# Minibinder substitutions against a Microcella DUF559 protein

The target is a DUF559 domain-containing protein from Microcella, and the sequence used may be a single domain of it.

Target sequence: MPPRAPRNRLVADPVDAIATLRSCAPRELYLASLESVLHRSPGLRQDLVAGGHRIVPGLVDGTCESGTETLFRLRMHGRLPSLRPQVRIPGVGSVDFLIAERLVVEIDGESFHDTESTFENDRRRDAELSRRGFRVLRFSYRQVMEHWSIVEAAVLAALQRGDHR

Starting binder, 76 residues: MKYKLIVTIQKLKVPDIGDDFNVFSVEVQIINEDNGKIVVSLAVADKVKKGDKKKLKEKVNKKIEKGLLIFEEVLK

This is the structural model for those sequences.
Amino acid sequence: MPPRAPRNRLVADPVDAIATLRSCAPRELYLASLESVLHRSPGLRQDLVAGGHRIVPGLVDGTCESGTETLFRLRMHGRLPSLRPQVRIPGVGSVDFLIAERLVVEIDGESFHDTESTFENDRRRDAELSRRGFRVLRFSYRQVMEHWSIVEAAVLAALQRGDHR
Amino acid sequence: MKYKLIVTIQKLKVPDIGDDFNVFSVEVQIINEDNGKIVVSLAVADKVKKGDKKKLKEKVNKKIEKGLLIFEEVLK
């Protein structure tokens, strides 16, 4: 067994880190980081509020699991008929987003997460979603982070097709 | 029992992608013709350099294959 982890790893206080981002970082990065802390550490909610951070139901409320999901919600805010993150669907678990009645949006992890087991799980989930009448629109991590215009165009095209109803 | 495969390839207008690329979505639907129910519905977007016919075929076929793999799960 290797020796214990190196001592040079730093653990930053999340409340202090968020305060720094508020003053120094672009708004989206600040809001995504705030969302992440609210999601991962709900016990810090009161400290964040006391520090002057604004929790906004439906936009910054700790519901999104990842930075890519948070960016998707922030960038689509006010542009969709409805957008619900982390919707539980029987037989499937939680989907990343549900737009209106039937359009499920799933954002995959980075490309190295596309292992054999990840592919099998995605296929089972997509089959159950389809069986239940949902339409699935799937994006990669890189598309959301680096090619937003493609993501935006695809969502709008799906709405034009009526996939959400 | 009969199933119908519908593949819709839609060119997407993406102003900031530049003139060198086509952006498209591939929607794969499989419908049970006996009852009209959709049993597979998957849409995936991608881009391809204009004139690169080999890459276009490869990317479209890969997305269709994803829909067919979902269909295999449906048939279990």

The site is an exposed target strand, R135 to R138, flanked by helices. One side presents R123, D126 and A127, and the other S149, I150, A153, A154 and R161. The binder pairs its third strand with the target strand, lays its helix against the first side, and reaches the second mainly with a loop and its other strands.

All structures and outcomes here are computed, so the effects are likely but unverified. Each variant is made from the incumbent, the best design so far, and compared with it.

## Variant 1

The substitutions are I to L at position 38 and D to E at position 46. Binder loop residue I38 grazes target S130 and R135, and D46, in the third strand, grazes Q143.

Following these substitutions, the complex shows essentially unchanged predicted binding, and neither is kept. L38 rests against R135, while E46 finds no lasting partner. Both changes conserve chemistry at the margin of the interface, which probably limits their effect.

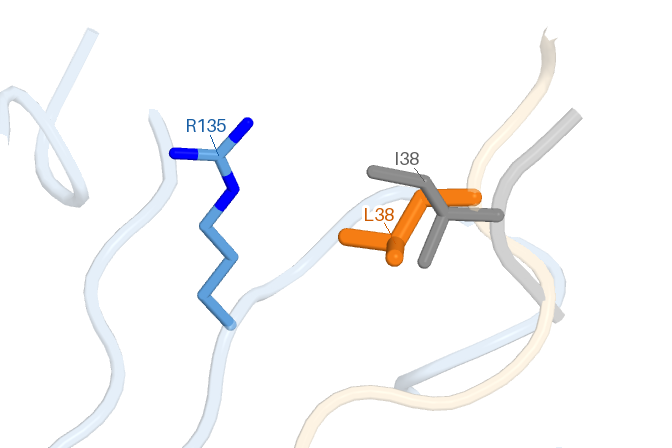
I to L at position 38 beside target R135, with the old side chain gray, the new one orange and the target blue. Dashes in these pictures mark polar contacts in a single prediction; some don't hold up in repeat predictions, and the text doesn't count them.

## Variant 2

The substitution is N to T at position 35, a binder loop position with no persistent target contact.

The variant shows improved predicted binding and becomes the incumbent. T35 also stays clear of the target, so the contacts do not explain the gain.

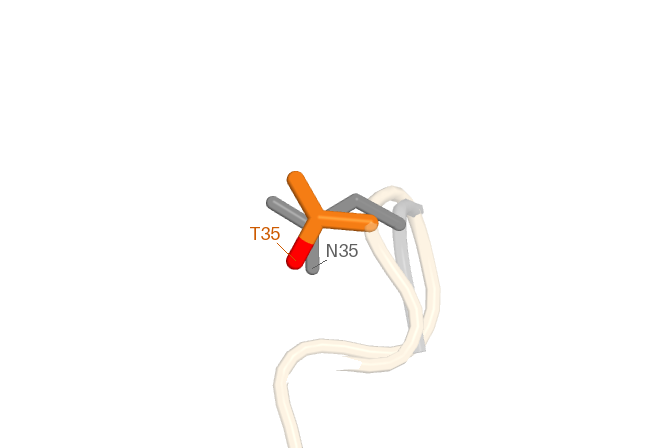
N to T at position 35, with no target residue near enough to draw.

## Variant 3

The substitutions are V to T at position 40 and K to A at position 47, both in the binder's third strand. V40 brushes target S130, and K47 lies against I150.

Calculations indicate that the pair disfavors complex formation, and it is dropped. T40 still brushes S130, A47 hardly reaches I150, and binder S41 loses its backbone hydrogen bond with V136. Lysine's long hydrocarbon stem may cover I150 in a way alanine cannot, although neither substitution is tested alone.

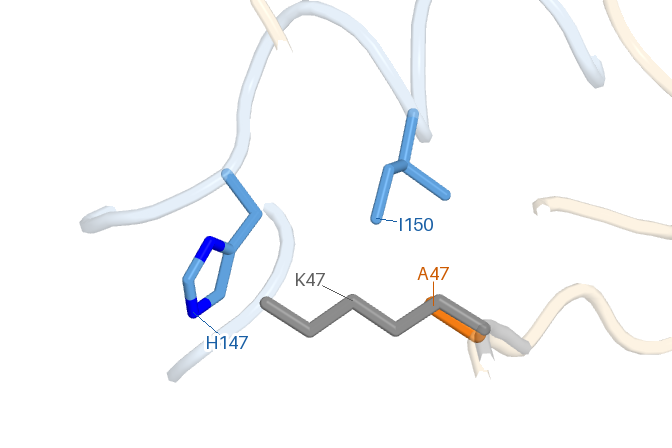
K to A at position 47, with target H147 and I150.

## Variant 4

The substitutions are I to V at position 6, Q to E at 10, E to L at 27 and V to I at 44. Binder Q10 hydrogen-bonds to target R161, and E27 forms a salt bridge with it while sitting near the like-charged D163. I6 has no regular target contact, and V44 skims R138.

Assuming the binder acquires all four, the complex is expected to be far more stable, and this variant becomes the incumbent. E10 now supplies the salt bridge to R161, L27 lies against that arginine, and binder A43 gains contact with L137. V6 and I44 behave like their predecessors. Moving the acid plausibly preserves the charge pairing while relieving repulsion from D163, but the credit belongs to the set.

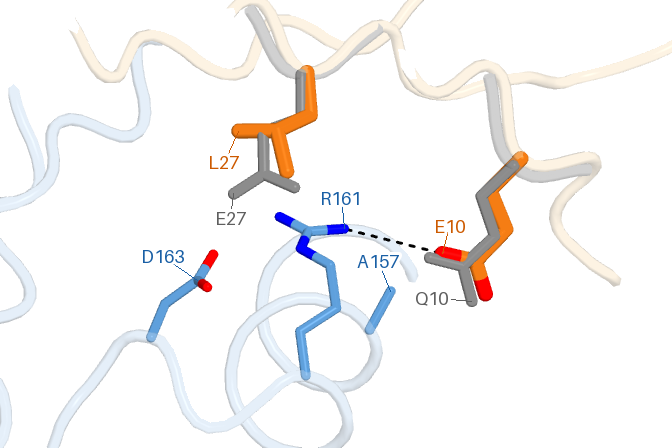
Q to E at position 10 and E to L at position 27, with target A157, R161 and D163.

## Variant 5

The substitutions are V to F at position 14, I to L at 17, A to S at 43 and K to E at 66. In the binder loop, V14 touches target S149 and I150, and I17 touches I150. A43 makes backbone hydrogen bonds with V136 and R138 and contacts L137, while helix residue K66 leans on F119.

The predicted binding outcome, relative to the incumbent, is a large loss, and the set is discarded. The model cannot place this binder with confidence, so no new contacts can be read. Crowding by phenylalanine at position 14 is one possible cause among several.

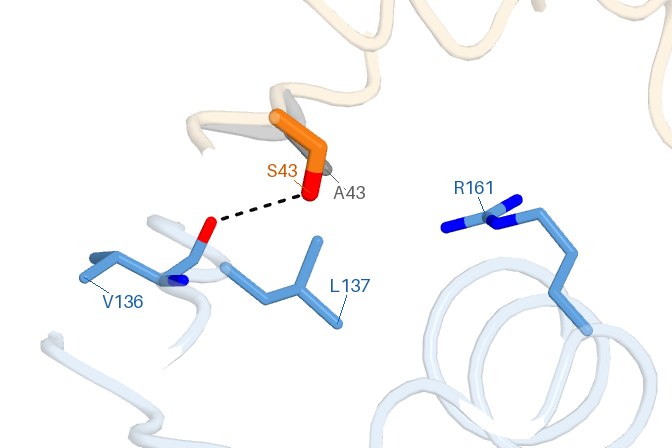
A to S at position 43, with target V136, L137 and R161.

## Variant 6

The substitution is E to V at position 33, in a binder loop that makes no stable target contact at this point.

Following this substitution, the complex shows severely impaired predicted binding, so E33 stays. V33 does not engage the target either. Binder K66 leaves F119, and E73 and V74 gain backbone hydrogen bonds to R131, but these shifts do not account for so large a loss.

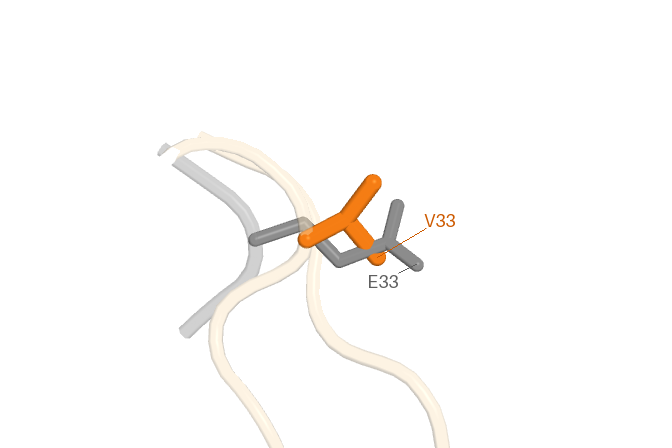
E to V at position 33, with no target residue within drawing range.

## Variant 7

The substitution is A to Q at position 43. Binder A43 pairs through its backbone with target V136 and R138 and sits against L137.

The variant shows reduced predicted binding and is set aside. Q43 retains those contacts and adds hydrogen bonds to R161 and the backbone of A154, while binder K66 loses F119. Fitting a longer polar side chain here, and stripping its water, may cost more than the new bonds return.

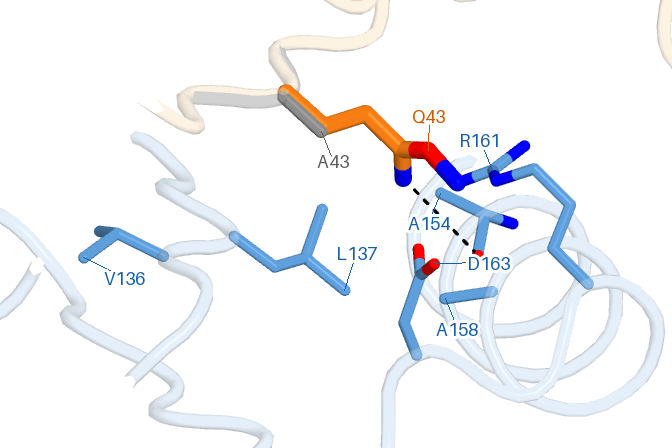
A to Q at position 43, with target V136, L137, A154, A158, R161 and D163.

## Variant 8

The substitution is V to I at position 14, where the binder loop meets target S149 and I150.

Calculations indicate that it strongly disfavors complex formation, and V14 is retained. I14 keeps both partners and also reaches A153, while binder K66 again loses F119. The loop may fit too closely to accept an extra methylene, which would agree with the poor result for the variant carrying F14.

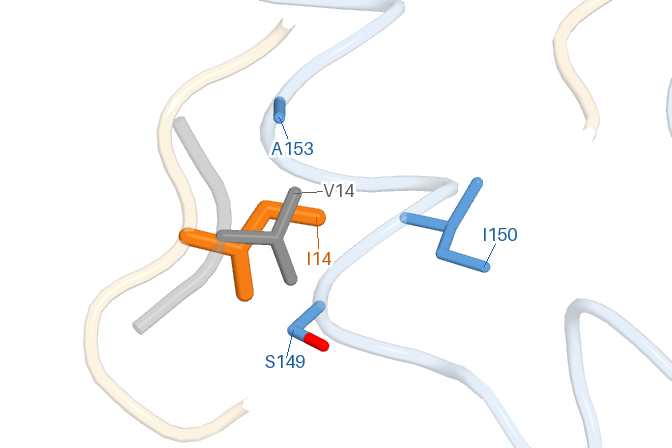
V to I at position 14, with target S149, I150 and A153.

## Variant 9

The substitutions are L to E at position 27, S to I at 41, A to K at 43 and L to F at 69. Binder L27 contacts target R161, and S41 bonds to S130, touches R135 and pairs with the V136 backbone. A43 continues that pairing beside L137, and L69 meets F119 and R123.

Assuming the binder acquires these changes, the complex is expected to be much less stable, and they are rejected. No reliable binding geometry emerges. K43 could put a bulky positive group near R161, and E27 could restore repulsion from D163, but the causes cannot be separated.

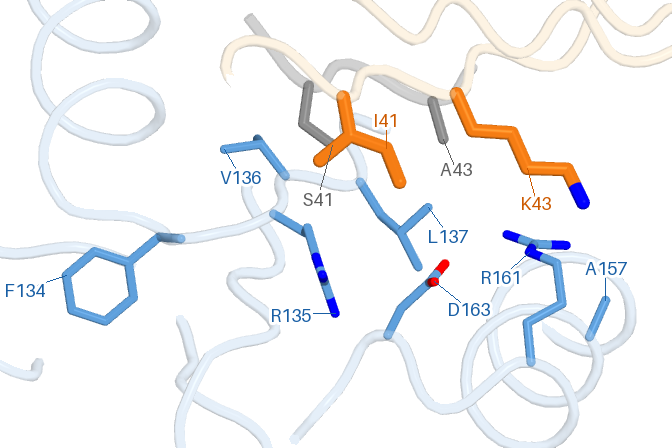
A to K at position 43 and S to I at position 41, with target F134 to L137, A157, R161 and D163.

## Variant 10

The substitutions are L to Q at position 42 and L to S at position 69. Binder strand residue L42 lies against target V136, and helix residue L69 against F119 and R123.

With the incumbent as the comparison, the predicted binding outcome is a gain, and this variant takes its place. Q42 keeps the V136 contact, while S69 only grazes R123. Binder K66 trades F119 for a salt bridge with D126, though near the like-charged R138. E73 gains contact with A127, and A43 loses L137. Polar side chains may suit this charged patch better than leucines, but their separate contributions are unknown.

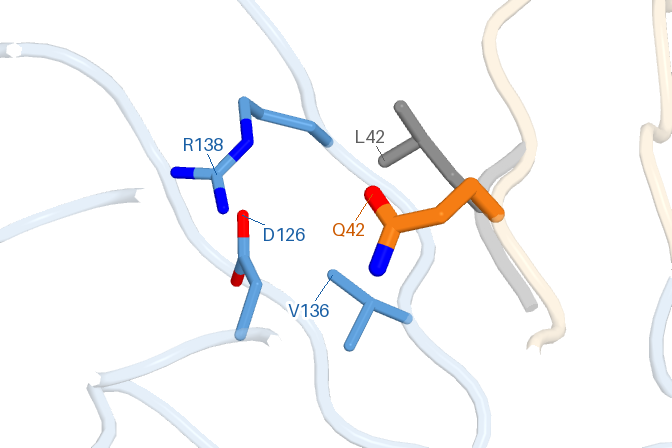
L to Q at position 42, with target D126, V136 and R138.

## Variant 11

The substitution is T to I at position 8, in the binder's first strand, with no consistent target contact.

Following this substitution, the complex shows about the same predicted binding, and the incumbent stands. I8 also makes no lasting contact. Both residues are beta-branched and suit a strand, which may explain the tolerance.

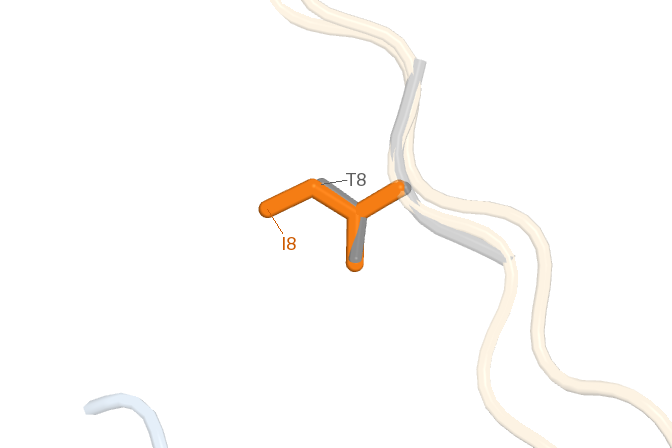
T to I at position 8, with no target residue close enough to show.

## Variant 12

The substitutions are D to F at position 16, A to L at 43, D to M at 46 and E to L at 73. Binder D16 hydrogen-bonds to target S149, A43 pairs with V136 and R138, and D46 skims Q143 and I150. E73 lies along R123, R124 and A127, with a salt bridge to R123 and a backbone hydrogen bond to R131.

The variant shows greatly reduced predicted binding and is not kept. F16 and M46 have no settled partners, and L43 touches L137 but loses the backbone bond to R138. L73 preserves every contact except the salt bridge. Together, the added hydrophobic groups appear to be poor replacements for the lost polar bonds.

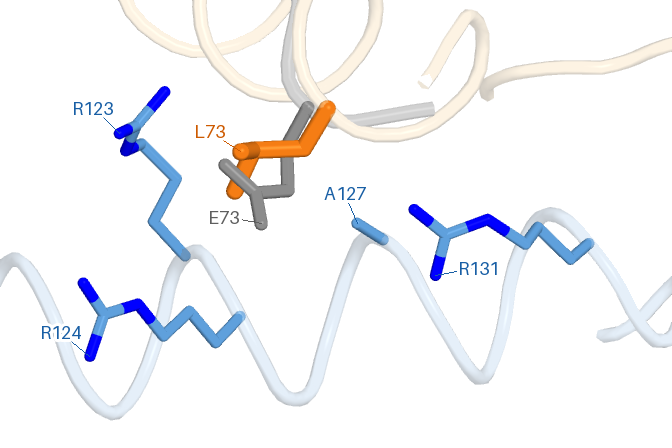
E to L at position 73, with target R123, R124, A127 and R131.

## Variant 13

The substitution is K to R at position 66. Binder K66 forms a salt bridge with target D126 and sits near R138.

Calculations indicate that the change is roughly neutral toward complex formation, so K66 remains. R66 bridges to both D122 and D126, but also presses against the positive R123 and R138, and binder E73 loses its salt bridge with R123. The added attraction and repulsion probably offset each other.

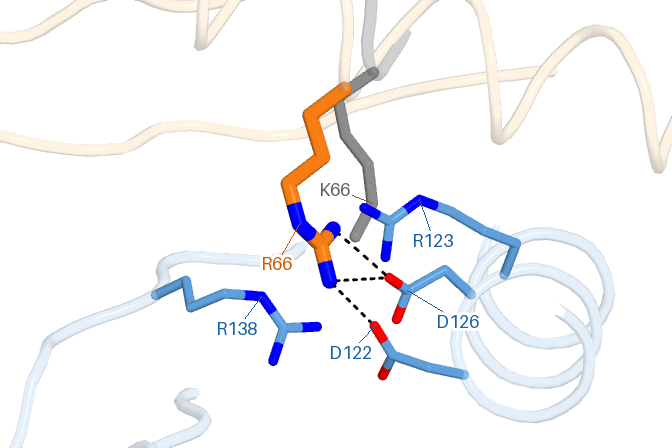
K to R at position 66, with target D122, R123, D126 and R138.

## Variant 14

The substitutions are L to A at position 12 and E to S at position 73. Binder L12 covers target A153 and A154, while E73 pairs with the charge of R123 and contacts R124, A127 and R131.

Assuming the binder acquires both, the complex is expected to be far less stable, and the incumbent is unchanged. The model finds no dependable placement. Shortening both side chains may weaken the hold on both flanks of the site, though either could dominate.

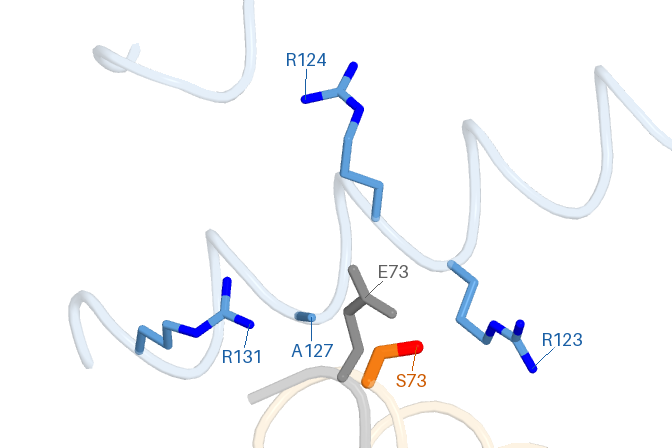
E to S at position 73, with target R123, R124, A127 and R131.

## Variant 15

The substitutions are A to G at position 43, A to L at 45, D to E at 46 and E to D at 73. Binder A43 makes backbone bonds to target V136 and R138, A45 makes one to Q143, and D46 brushes Q143 and I150. E73 spans R123, R124, A127 and R131.

Against the incumbent, the predicted binding outcome is a large loss, and nothing is carried forward. The backbone bonds survive, and L45 reaches F139, I150 and A154, while E46 has no regular partner. D73 keeps R123 and R131 but not R124 or A127. Binder D16 loses its bond to S149, and K47 loses I150. L45 may displace these neighbors, and glycine may loosen the strand, but neither is isolated.

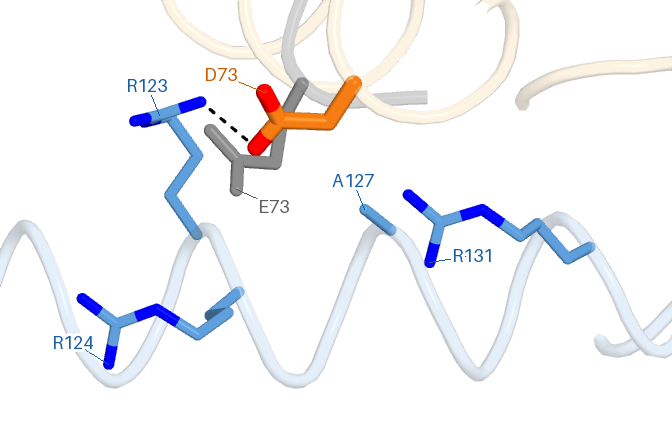
E to D at position 73, with target R123, R124, A127 and R131.

## Variant 16

The substitutions are E to Y at position 10 and L to I at position 12. Binder E10 forms a salt bridge with target R161, and L12 rests on A153 and A154.

Following these substitutions, the complex shows sharply impaired predicted binding, and both are rejected. The binder's position is too uncertain to assign contacts. Tyrosine cannot supply the salt bridge, and isoleucine's earlier branch may fit the alanines poorly, so either could contribute.

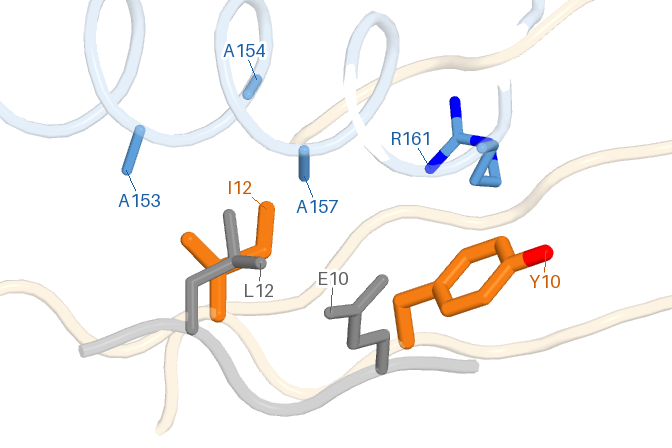
L to I at position 12 and E to Y at position 10, with target A153, A154, A157 and R161.

## The resulting design

The best design is variant 10, which carries the substitutions of variants 2, 4 and 10. Its interface is modelled with confidence, and its predicted binding is far better than that of the starting binder.

Final sequence: MKYKLVVTIEKLKVPDIGDDFNVFSVLVQIINEDTGKIVVSQAIADKVKKGDKKKLKEKVNKKIEKGLSIFEEVLK

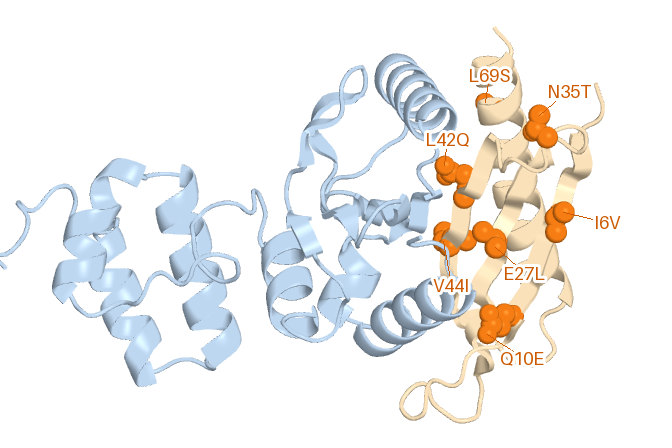
The whole final complex, with the target pale blue, the binder pale orange and side chains that differ from the start as orange spheres.

## What this target wants from a binder

The predictions favor a binder strand paired with the target through the backbone: S41 and A43 with V136 and R138, extended by A45 bonding to Q143. Alanine is preferred at position 43, where glutamine alone lowers predicted binding and every other replacement appears in a losing combination.

On one flank, they favor closely fitted aliphatic side chains: binder L12 over target A153 and A154, V14 at S149, and I17, V23 and the stem of K47 on I150. D16 adds a hydrogen bond to S149. Target R161 appears best served by an acid at binder position 10 and leucine at 27, an arrangement that avoids placing E27 near D163.

On the other flank, they favor polar residues at binder positions 42 and 69, tested only together, and lysine or arginine at 66 facing target D126. Glutamate at 73 offers both charge for R123 and reach along the target helix, although its replacements all come with other changes. I70 and V74 cover A127.

The predictions argue against enlarging position 14, stripping polar partners from the interface, and adding bulk merely to gain contacts. They also favor E33 over valine and T35 over asparagine, for reasons the contacts do not reveal.